Mutating a nanobody against a bacterial antitoxin domain

The target is a bacterial antitoxin Xre/MbcA/ParS-like toxin-binding domain-containing protein, possibly just one domain of it: MNLEQCYSSDEVWKYFVKIAKHEIASAAFNTNKSILDKLKRKLKKHNDIAYVAYYLLYNDSINWIERRIPALDNLMPIECLASEELTNRLREVLLRTPL

The starting nanobody is: QVQLVESGGGLVQAGGSLRLSCAASGLTDSTRAMAWFRRAPGKEREFVAAIRLRVGATYYADSVKGRFTISRDHAKNTVSLQMNSLRPEDTAVYYCAATSSTFIREVYNPEGIDYWGQGTRVTVSA

This is the structural model for those sequences.
């Protein structure tokens, strides 16, 4: 099954982005700002994806975005940014990533 | 049958260090986070630190940030709390806690905790 054909929706994505940003901003959350900033830069200002990836994968997120991912047909997450269809595929992989 | 057993408590002078350990048994794949809480005499249980088990993300109460470090040893199924620069106000019974909640906010509240240890006493003298 092709993940971009099963993309949940922009509304579902935006809601999850809101949750991720809220949790990362909390006083108790131990944010590594250097990693988060590098993540935003590598994801070419797709900050929504950066926040969600950091929330779900924490400090490993910076390595994960350059790792070939079977659910992405062995593309790297950073390669998915080449098109809206592949970017939505990446968003759906993140939406299906357990906490 | 989740069982949490704390160790490492004791008496220490201000400025000193202690390392608490929590041995966990019976954890399932649904267990999402482990935490440390403490209860000082005459006070309610308060959040100290937490760790998400899958990814290692950590959380600290403001009062301990920079002094305490929570960590996990996957091989021994233990969670530890390294406590440095201890102060008399850190005197409390420290409880290990575990939860299956998917909402990290609930980890800060005792009501969001599914399992508690019996506690280990830490006394910090002037």
């Amino acid at each position: 099954m092709n993940l971009e054909q099963c993309y949940s929706s922009d509304e579902v994505w935006k809601y999850f982005v809101k949750i991720a940003k809220h949790e990362i901003a909390s006083a108790a959350f131990n944010t590594n700002k250097s990693i988060l900033d590098k993540l935003k830069r590598k994801l070419k200002k797709h900050n929504d994806i950066a926040y969600v990836a950091y929330y779900l994968l924490y400090n490993d997120s910076i390595n994960w975005i350059e790792r070939r991912i079977p659910a992405l047909d062995n593309l790297m997450p950073i390669e998915c940014l080449a098109s809206e269809e592949l970017t939505n595929r990446l968003r759906e992989v993140l939406l299906r990533t357990p906490l | 049958q989740v069982q949490l057993v704390e160790s490492g408590g004791g008496l220490v002078q201000a400025g000193g260090s202690l390392r608490l350990s929590c041995a966990a048994s019976g954890l399932t794949d649904s267990t999402r986070a482990m935490a440390w809480f403490r209860r000082a005499p005459g006070k309610e249980r308060e959040f100290v630190a937490a760790i998400r088990l899958r990814v290692g993300a950590t959380y600290y109460a403001d009062s301990v940030k920079g002094r305490f470090t929570i960590s996990r040893d996957h091989a021994k199924n233990t969670v530890s709390l390294q406590m440095n620069s201890l102060r008399p106000e850190d005197t409390a019974v420290y409880y290990c806690a575990a939860t299956s909640s998917t909402f990290i906010r609930e980890v800060y509240n005792p009501e969001g905790i599914d399992y508690w240890g019996q506690g280990t006493r830490v006394t910090v003298s002037a």

The site combines target helix residues Tyr55, Leu56 and Leu57 with loop residues Ala27 to Asn30, Tyr58, and the terminal Pro98 and Leu99. The nanobody meets it mainly through its CDR2 loop, pairing nonpolar contacts with hydrogen bonds to the target's backbone. Numbering is sequential along each chain and follows no antibody scheme.

All structures and outcomes here are computed predictions, untested by experiment. Each variant mutates the best nanobody so far, called the template, and is compared with it.

Q: What do R54S and T58S do in CDR2? Arg54 hydrogen-bonds to the backbone of target Leu56, Pro98 and Leu99, while Thr58 bonds to target Asn30.

A: They are predicted to weaken binding greatly, and the variant has no reliable placement. Serine probably cannot reach the backbone groups that arginine bridges, although either mutation could be responsible.

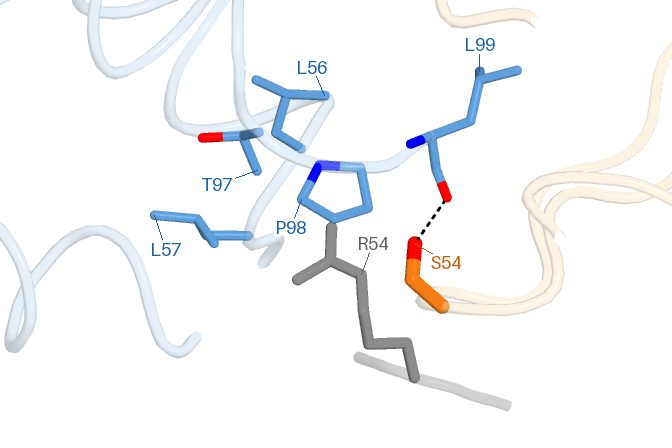
R54S is shown with the old side chain gray, the new one orange, and target residues including Leu56, Pro98 and Leu99 blue. Each close-up shows one of several predicted models, with close polar atoms joined by dashes; the description keeps to bonds found in a majority of the models.

Q: What about V55I alone? This CDR2 valine rests against target Leu57 and Tyr58.

A: Predicted binding is reduced, and the new contacts are uncertain. Isoleucine is also nonpolar and only one carbon larger, which suggests that room here is limited.

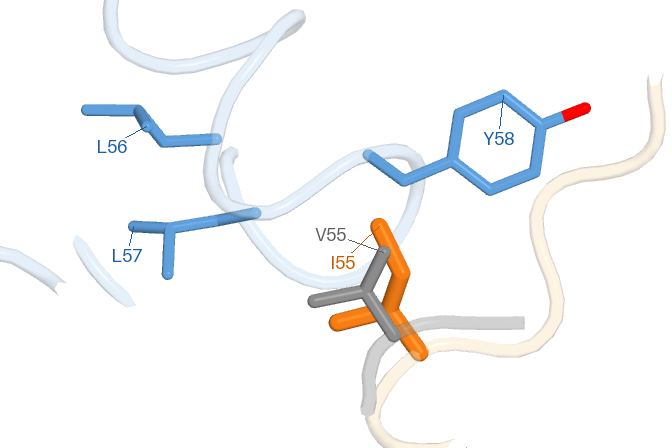
V55I is shown beside target Leu56, Leu57 and Tyr58.

Q: How does CDR2 respond to R54H, V55M and Y59D? Arg54 holds the target's tail, Val55 meets target Leu57 and Tyr58, and Tyr59 lies against target Ala28 and Phe29.

A: The modelled interaction gets much weaker, with no dependable arrangement. Histidine shortens the reach, methionine adds length, and aspartate brings charge to a nonpolar patch. Any of these might hurt.

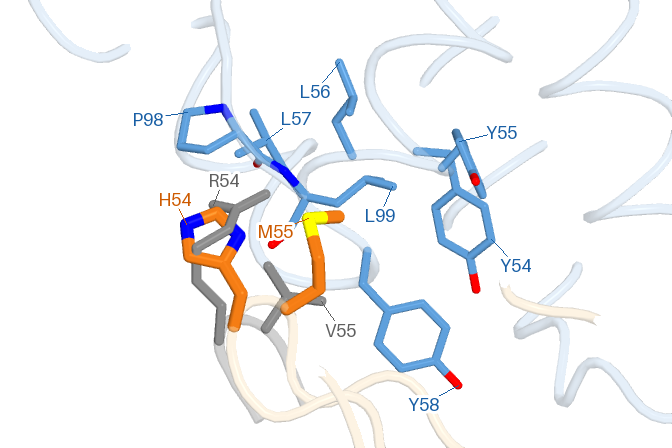
R54H and V55M are overlaid on the template's pose near target Leu57, Tyr58 and Leu99.

Q: What if R54W, V55Y and T58H put rings into CDR2? The original residues contact the target's tail, its Leu57 and Tyr58, and its Asn30, respectively.

A: This is predicted to destabilize the complex severely. No clear binding mode emerges, perhaps because the rings crowd the loop or because tryptophan cannot reproduce arginine's hydrogen bonds.

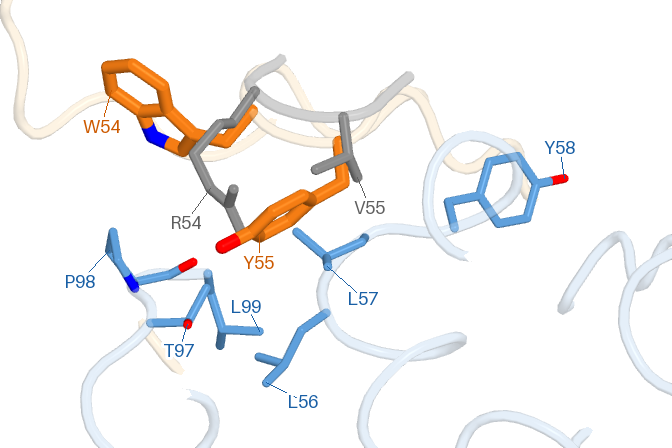
R54W and V55Y are overlaid on the template's pose near target Leu57, Tyr58 and Pro98.

Q: How do R32Y and R54N fare? Arg32 in CDR1 grazes target Leu99, which Arg54 both leans on and hydrogen-bonds to.

A: The pair is predicted to be strongly deleterious, leaving the contacts unresolved. Both mutations remove positive charge near the end of the target chain, where a free carboxylate could favor arginine.

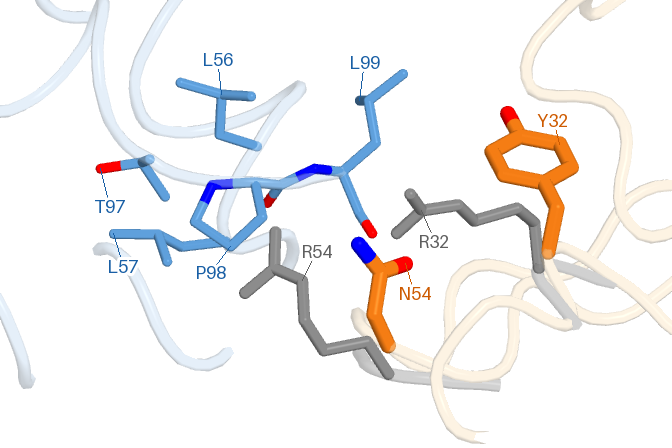
R54N and R32Y are overlaid on the template's pose near target Pro98 and Leu99.

Q: What follows from R54G, G56S and I104V? Beside Arg54 and its backbone bonds, Gly56 brushes target Tyr58, while Ile104 in CDR3 just reaches target Glu23.

A: Predicted binding is sharply reduced, and the nanobody's position is uncertain. Losing the whole arginine side chain is a plausible cause, though it is not isolated here.

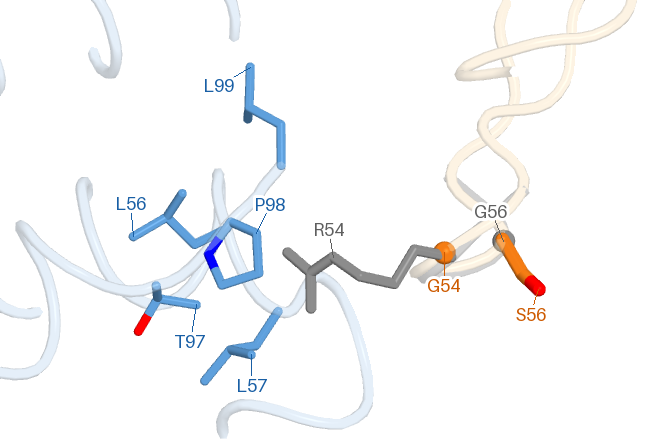
R54G and G56S are overlaid on the template's pose near target Leu56, Pro98 and Leu99.

Q: What about M34I, V55T and E111D? Met34 in CDR1 and Glu111 in CDR3 have no consistent target contact, whereas Val55 touches target Leu57 and Tyr58.

A: They are predicted to weaken binding greatly, with no settled pose. Threonine keeps valine's shape but may place a hydroxyl in nonpolar surroundings. The other mutations could affect the nanobody's own structure.

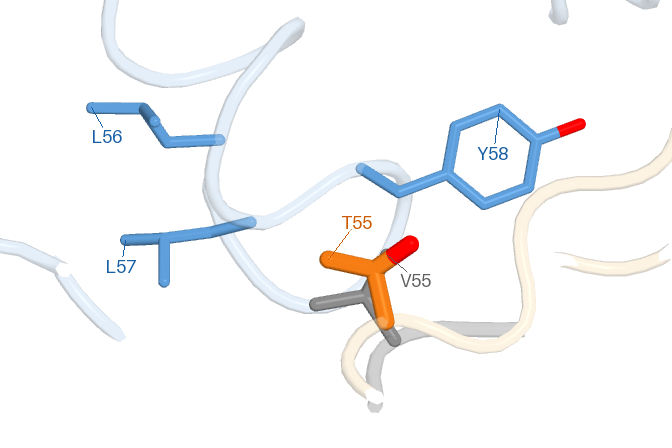
V55T is overlaid on the template's pose near target Leu56, Leu57 and Tyr58.

Q: What does T58Y do by itself? Thr58 pairs backbone to backbone with target Asn30 and also makes a further hydrogen bond to it.

A: The modelled interaction gets weaker, and its geometry is unclear. A small polar side chain probably suits this close approach better than a bulky ring with a distant hydroxyl.

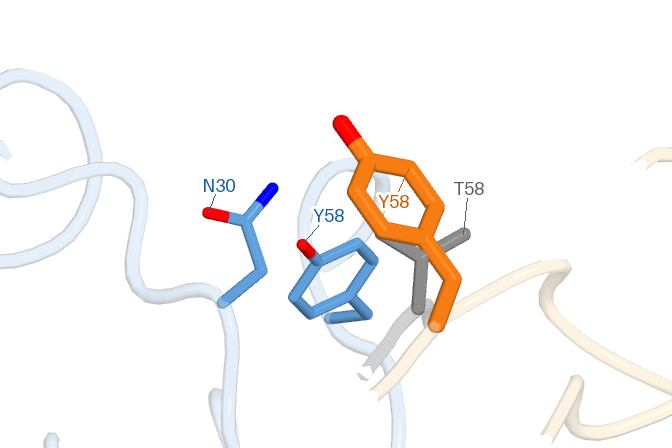
T58Y is shown beside target Asn30 and Tyr58.

Q: How does CDR3 take T102L, E106S and Y108F? Thr102 skims target Leu99, Glu106 has no lasting target contact, and Tyr108 sits against target Ala28.

A: The set is predicted to be highly deleterious. Polar groups are lost or changed at each position, but without a trustworthy pose the contacts do not explain the result.

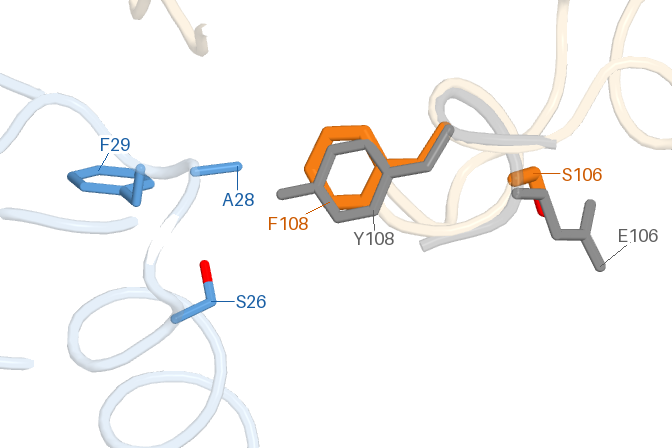
Y108F and E106S are overlaid on the template's pose near target Ser26, Ala28 and Phe29.

Q: What happens with A57L, I104K and Y108G? Ala57 in CDR2 nestles against target Tyr58, Ile104 grazes target Glu23, and Tyr108 meets target Ala28.

A: Predicted binding is greatly reduced, with no well-defined interface. Leucine may overfill alanine's space, while glycine removes a ring and may loosen CDR3.

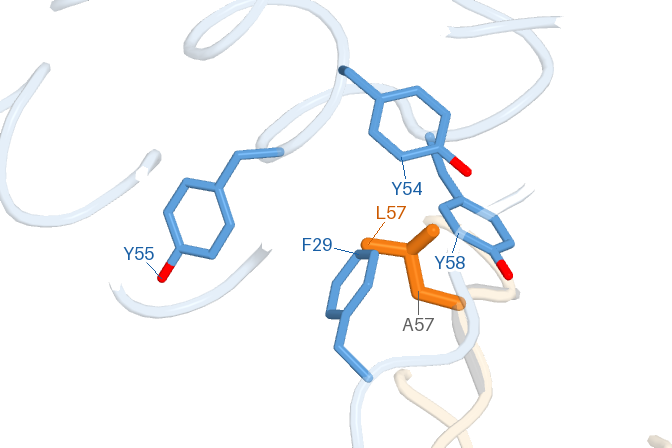
A57L is overlaid on the template's pose near target Phe29, Tyr55 and Tyr58.

Q: What about T102F, Y108F and G112N in CDR3? Thr102 lightly touches target Leu99, Tyr108 rests on target Ala28, and Gly112 makes no regular contact.

A: They are predicted to destabilize the complex severely, and the new contacts cannot be read. Both variants containing Y108F fare poorly, so it is a suspect, but it is never tested alone.

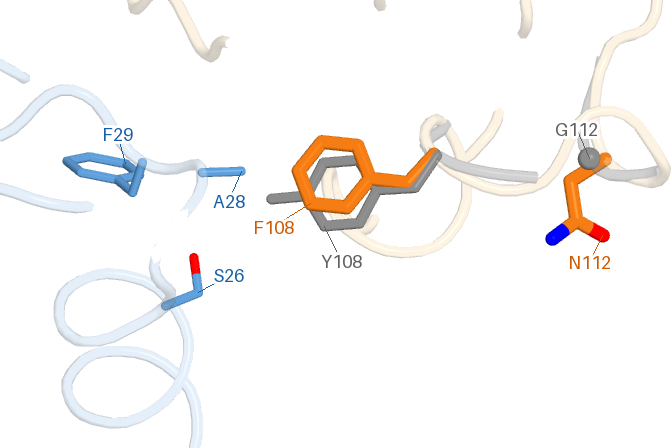
Y108F and G112N are overlaid on the template's pose near target Ser26, Ala28 and Phe29.

Q: What do R52N, T58I and I104F do? Arg52 in CDR2 hydrogen-bonds to the backbone of target Tyr55, Thr58 bonds to target Asn30, and Ile104 brushes target Glu23.

A: The modelled interaction gets far weaker, with no reliable placement. Asparagine may be too short to replace arginine, and isoleucine lacks threonine's hydroxyl.

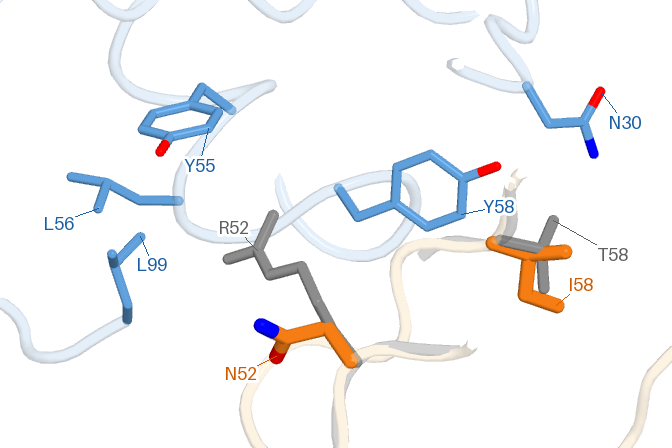
T58I and R52N are overlaid on the template's pose near target Asn30 and Tyr55.

Q: How do R52G, T58V and Y59F fare? Arg52 and Thr58 bond to target Tyr55 and Asn30, respectively, and Tyr59 covers target Ala28 and Phe29.

A: They are predicted to weaken binding sharply, leaving the pose in doubt. Each removes a side-chain hydrogen-bonding group, suggesting that CDR2 needs some of this polar chemistry.

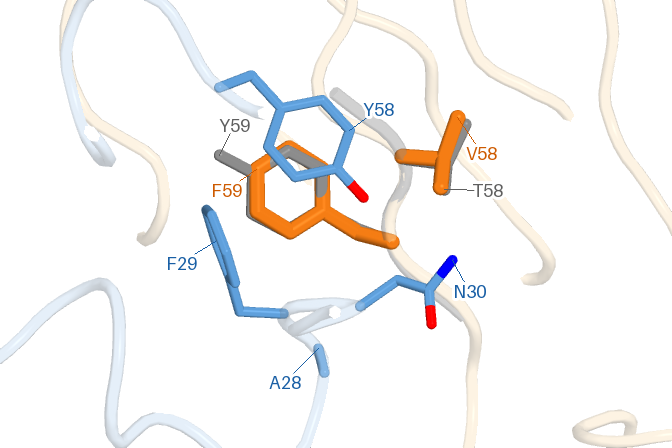
Y59F and T58V are overlaid on the template's pose near target Ala28, Phe29 and Asn30.

Q: What does I104T do by itself? Ile104 makes only glancing contact with target Glu23.

A: It is predicted to strengthen binding greatly, and this variant becomes the template. Thr104 only brushes target Glu23 and Tyr55, but nanobody Tyr59 now touches and hydrogen-bonds to that glutamate. A smaller, polar neighbor probably accommodates the charged group better than isoleucine does.

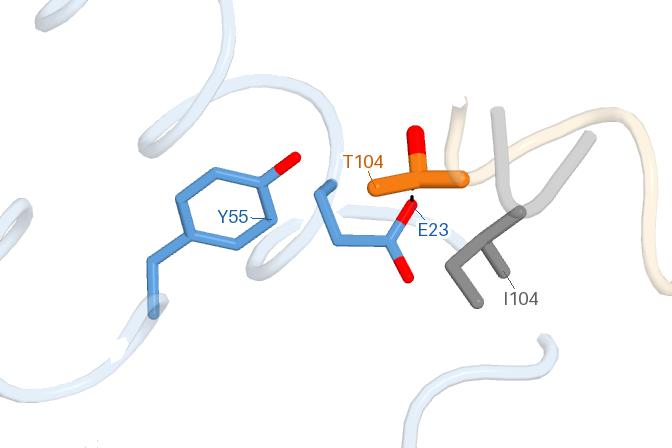
I104T is shown beside target Glu23 and Tyr55.

Q: What about V55A with S101A? Val55 lies against target Leu57 and Tyr58, while Ser101 in CDR3 has no persistent target contact.

A: Predicted binding is improved, and both mutations enter the template. Ala55 keeps target Leu57 but loses Tyr58, and Ala101 stays off the interface. Nanobody Arg54 gains contact with target Pro98 and loses its bond to target Leu56, while nanobody Phe103 settles against target Ile19. The gain may come from the loops readjusting, and neither mutation can be credited alone.

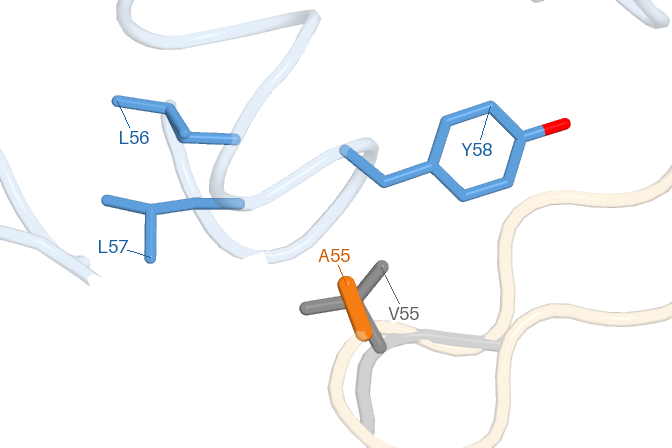
V55A is shown beside target Leu56, Leu57 and Tyr58.

Q: What follows from A33F, A55V and Y108I? Ala33 in CDR1 has no consistent target contact, Ala55 touches target Leu57, and Tyr108 rests on target Ala28.

A: The combination is predicted to be beneficial and becomes the template. The restored Val55 regains target Tyr58, Ile108 only grazes target Ala28, and Phe33 remains off the interface. Nanobody Phe103 adds contact with target Glu23. Better packing may explain the gain, but because both directions of the swap at position 55 accompany improvements, neither alanine nor valine is clearly preferred.

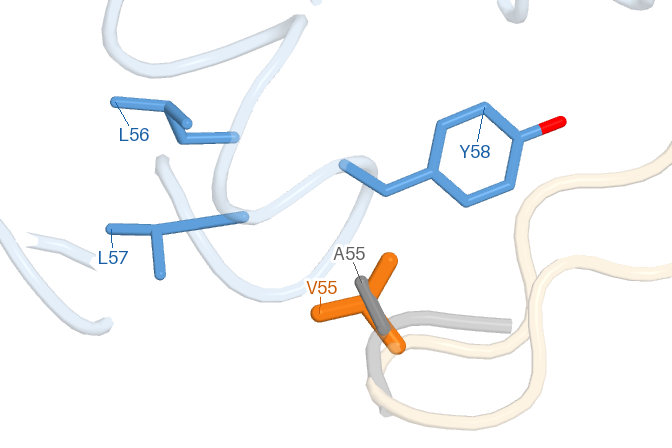
A55V is shown beside target Leu56, Leu57 and Tyr58.

Q: How does CDR2 respond to R52Y, T58N and Y59F? Arg52 both bonds to and lies against target Tyr55, Thr58 bonds to target Asn30, and Tyr59 covers target Ala28 and Phe29.

A: The mutations are predicted to destabilize the complex greatly, and no convincing pose remains. As with earlier changes at these positions, disrupted hydrogen bonding is a plausible cause.

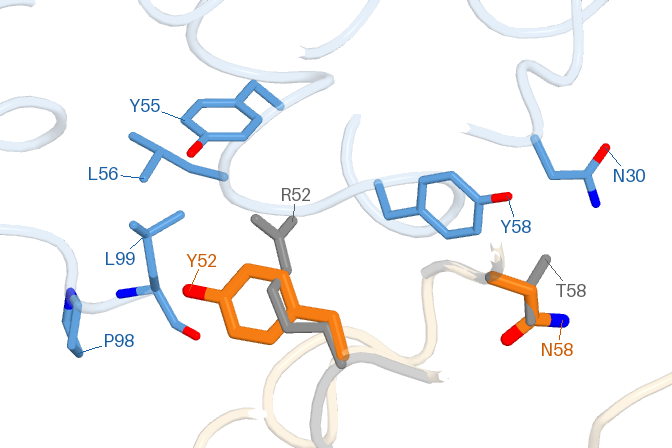
R52Y and T58N are overlaid on the template's pose near target Asn30 and Tyr55.

Q: What do G56L and T104R do? Gly56 skims target Tyr58. In the current template, Thr104 hydrogen-bonds to target Glu23 through both backbone and side chain, and rests against target Ser26.

A: The modelled interaction gets much weaker, so the template stands. Leu56 still only skims target Tyr58, and Arg104 makes no lasting contact, despite the opposite charge on target Glu23. Nanobody Phe103 loses that glutamate, although Arg52 gains a bond to the backbone of target Leu56. Arginine may be too long for threonine's niche, but replacing the flexible glycine could also contribute.

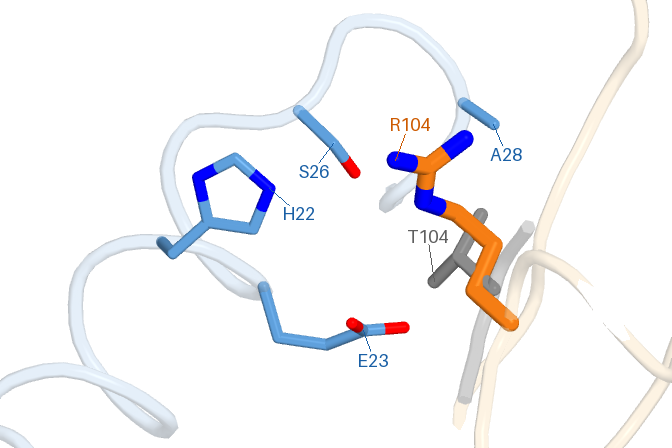
T104R is shown beside target His22, Glu23, Ser26 and Ala28.

The best design overall carries A33F, S101A, I104T and Y108I, and its predicted binding is greatly improved over the start, with a confidently modelled interface: QVQLVESGGGLVQAGGSLRLSCAASGLTDSTRFMAWFRRAPGKEREFVAAIRLRVGATYYADSVKGRFTISRDHAKNTVSLQMNSLRPEDTAVYYCAATSATFTREVINPEGIDYWGQGTRVTVSA

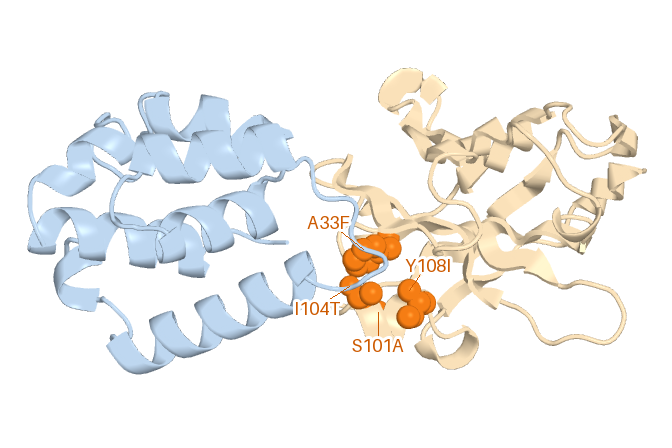
The whole final complex is shown with the target pale blue, the nanobody pale orange, and side chains that differ from the start as orange spheres.

What does this target want from a binder? The predictions favor keeping CDR2 close to its starting chemistry. Long arginines at 52 and 54 reach target Tyr55 and the Pro98–Leu99 tail, with nanobody Arg32 also against Leu99. Small nonpolar residues at 55 and 57 fit target Leu57 and Tyr58, threonine at 58 bonds to target Asn30, and tyrosine at 59 covers target Ala28 and Phe29. Framework Tyr60 and Lys65 add bonds to the target's backbone at Ala28 and Ala27.

In CDR3, the predictions favor an aromatic Phe103 against target Ile19 and Glu23 and, most clearly, a small polar threonine at 104 beside that glutamate. They disfavor extra bulk at nanobody positions 55 and 58. Replacing Arg52 or Arg54, or putting a large residue at 104, also looks unfavorable, although that evidence comes only from combined mutations.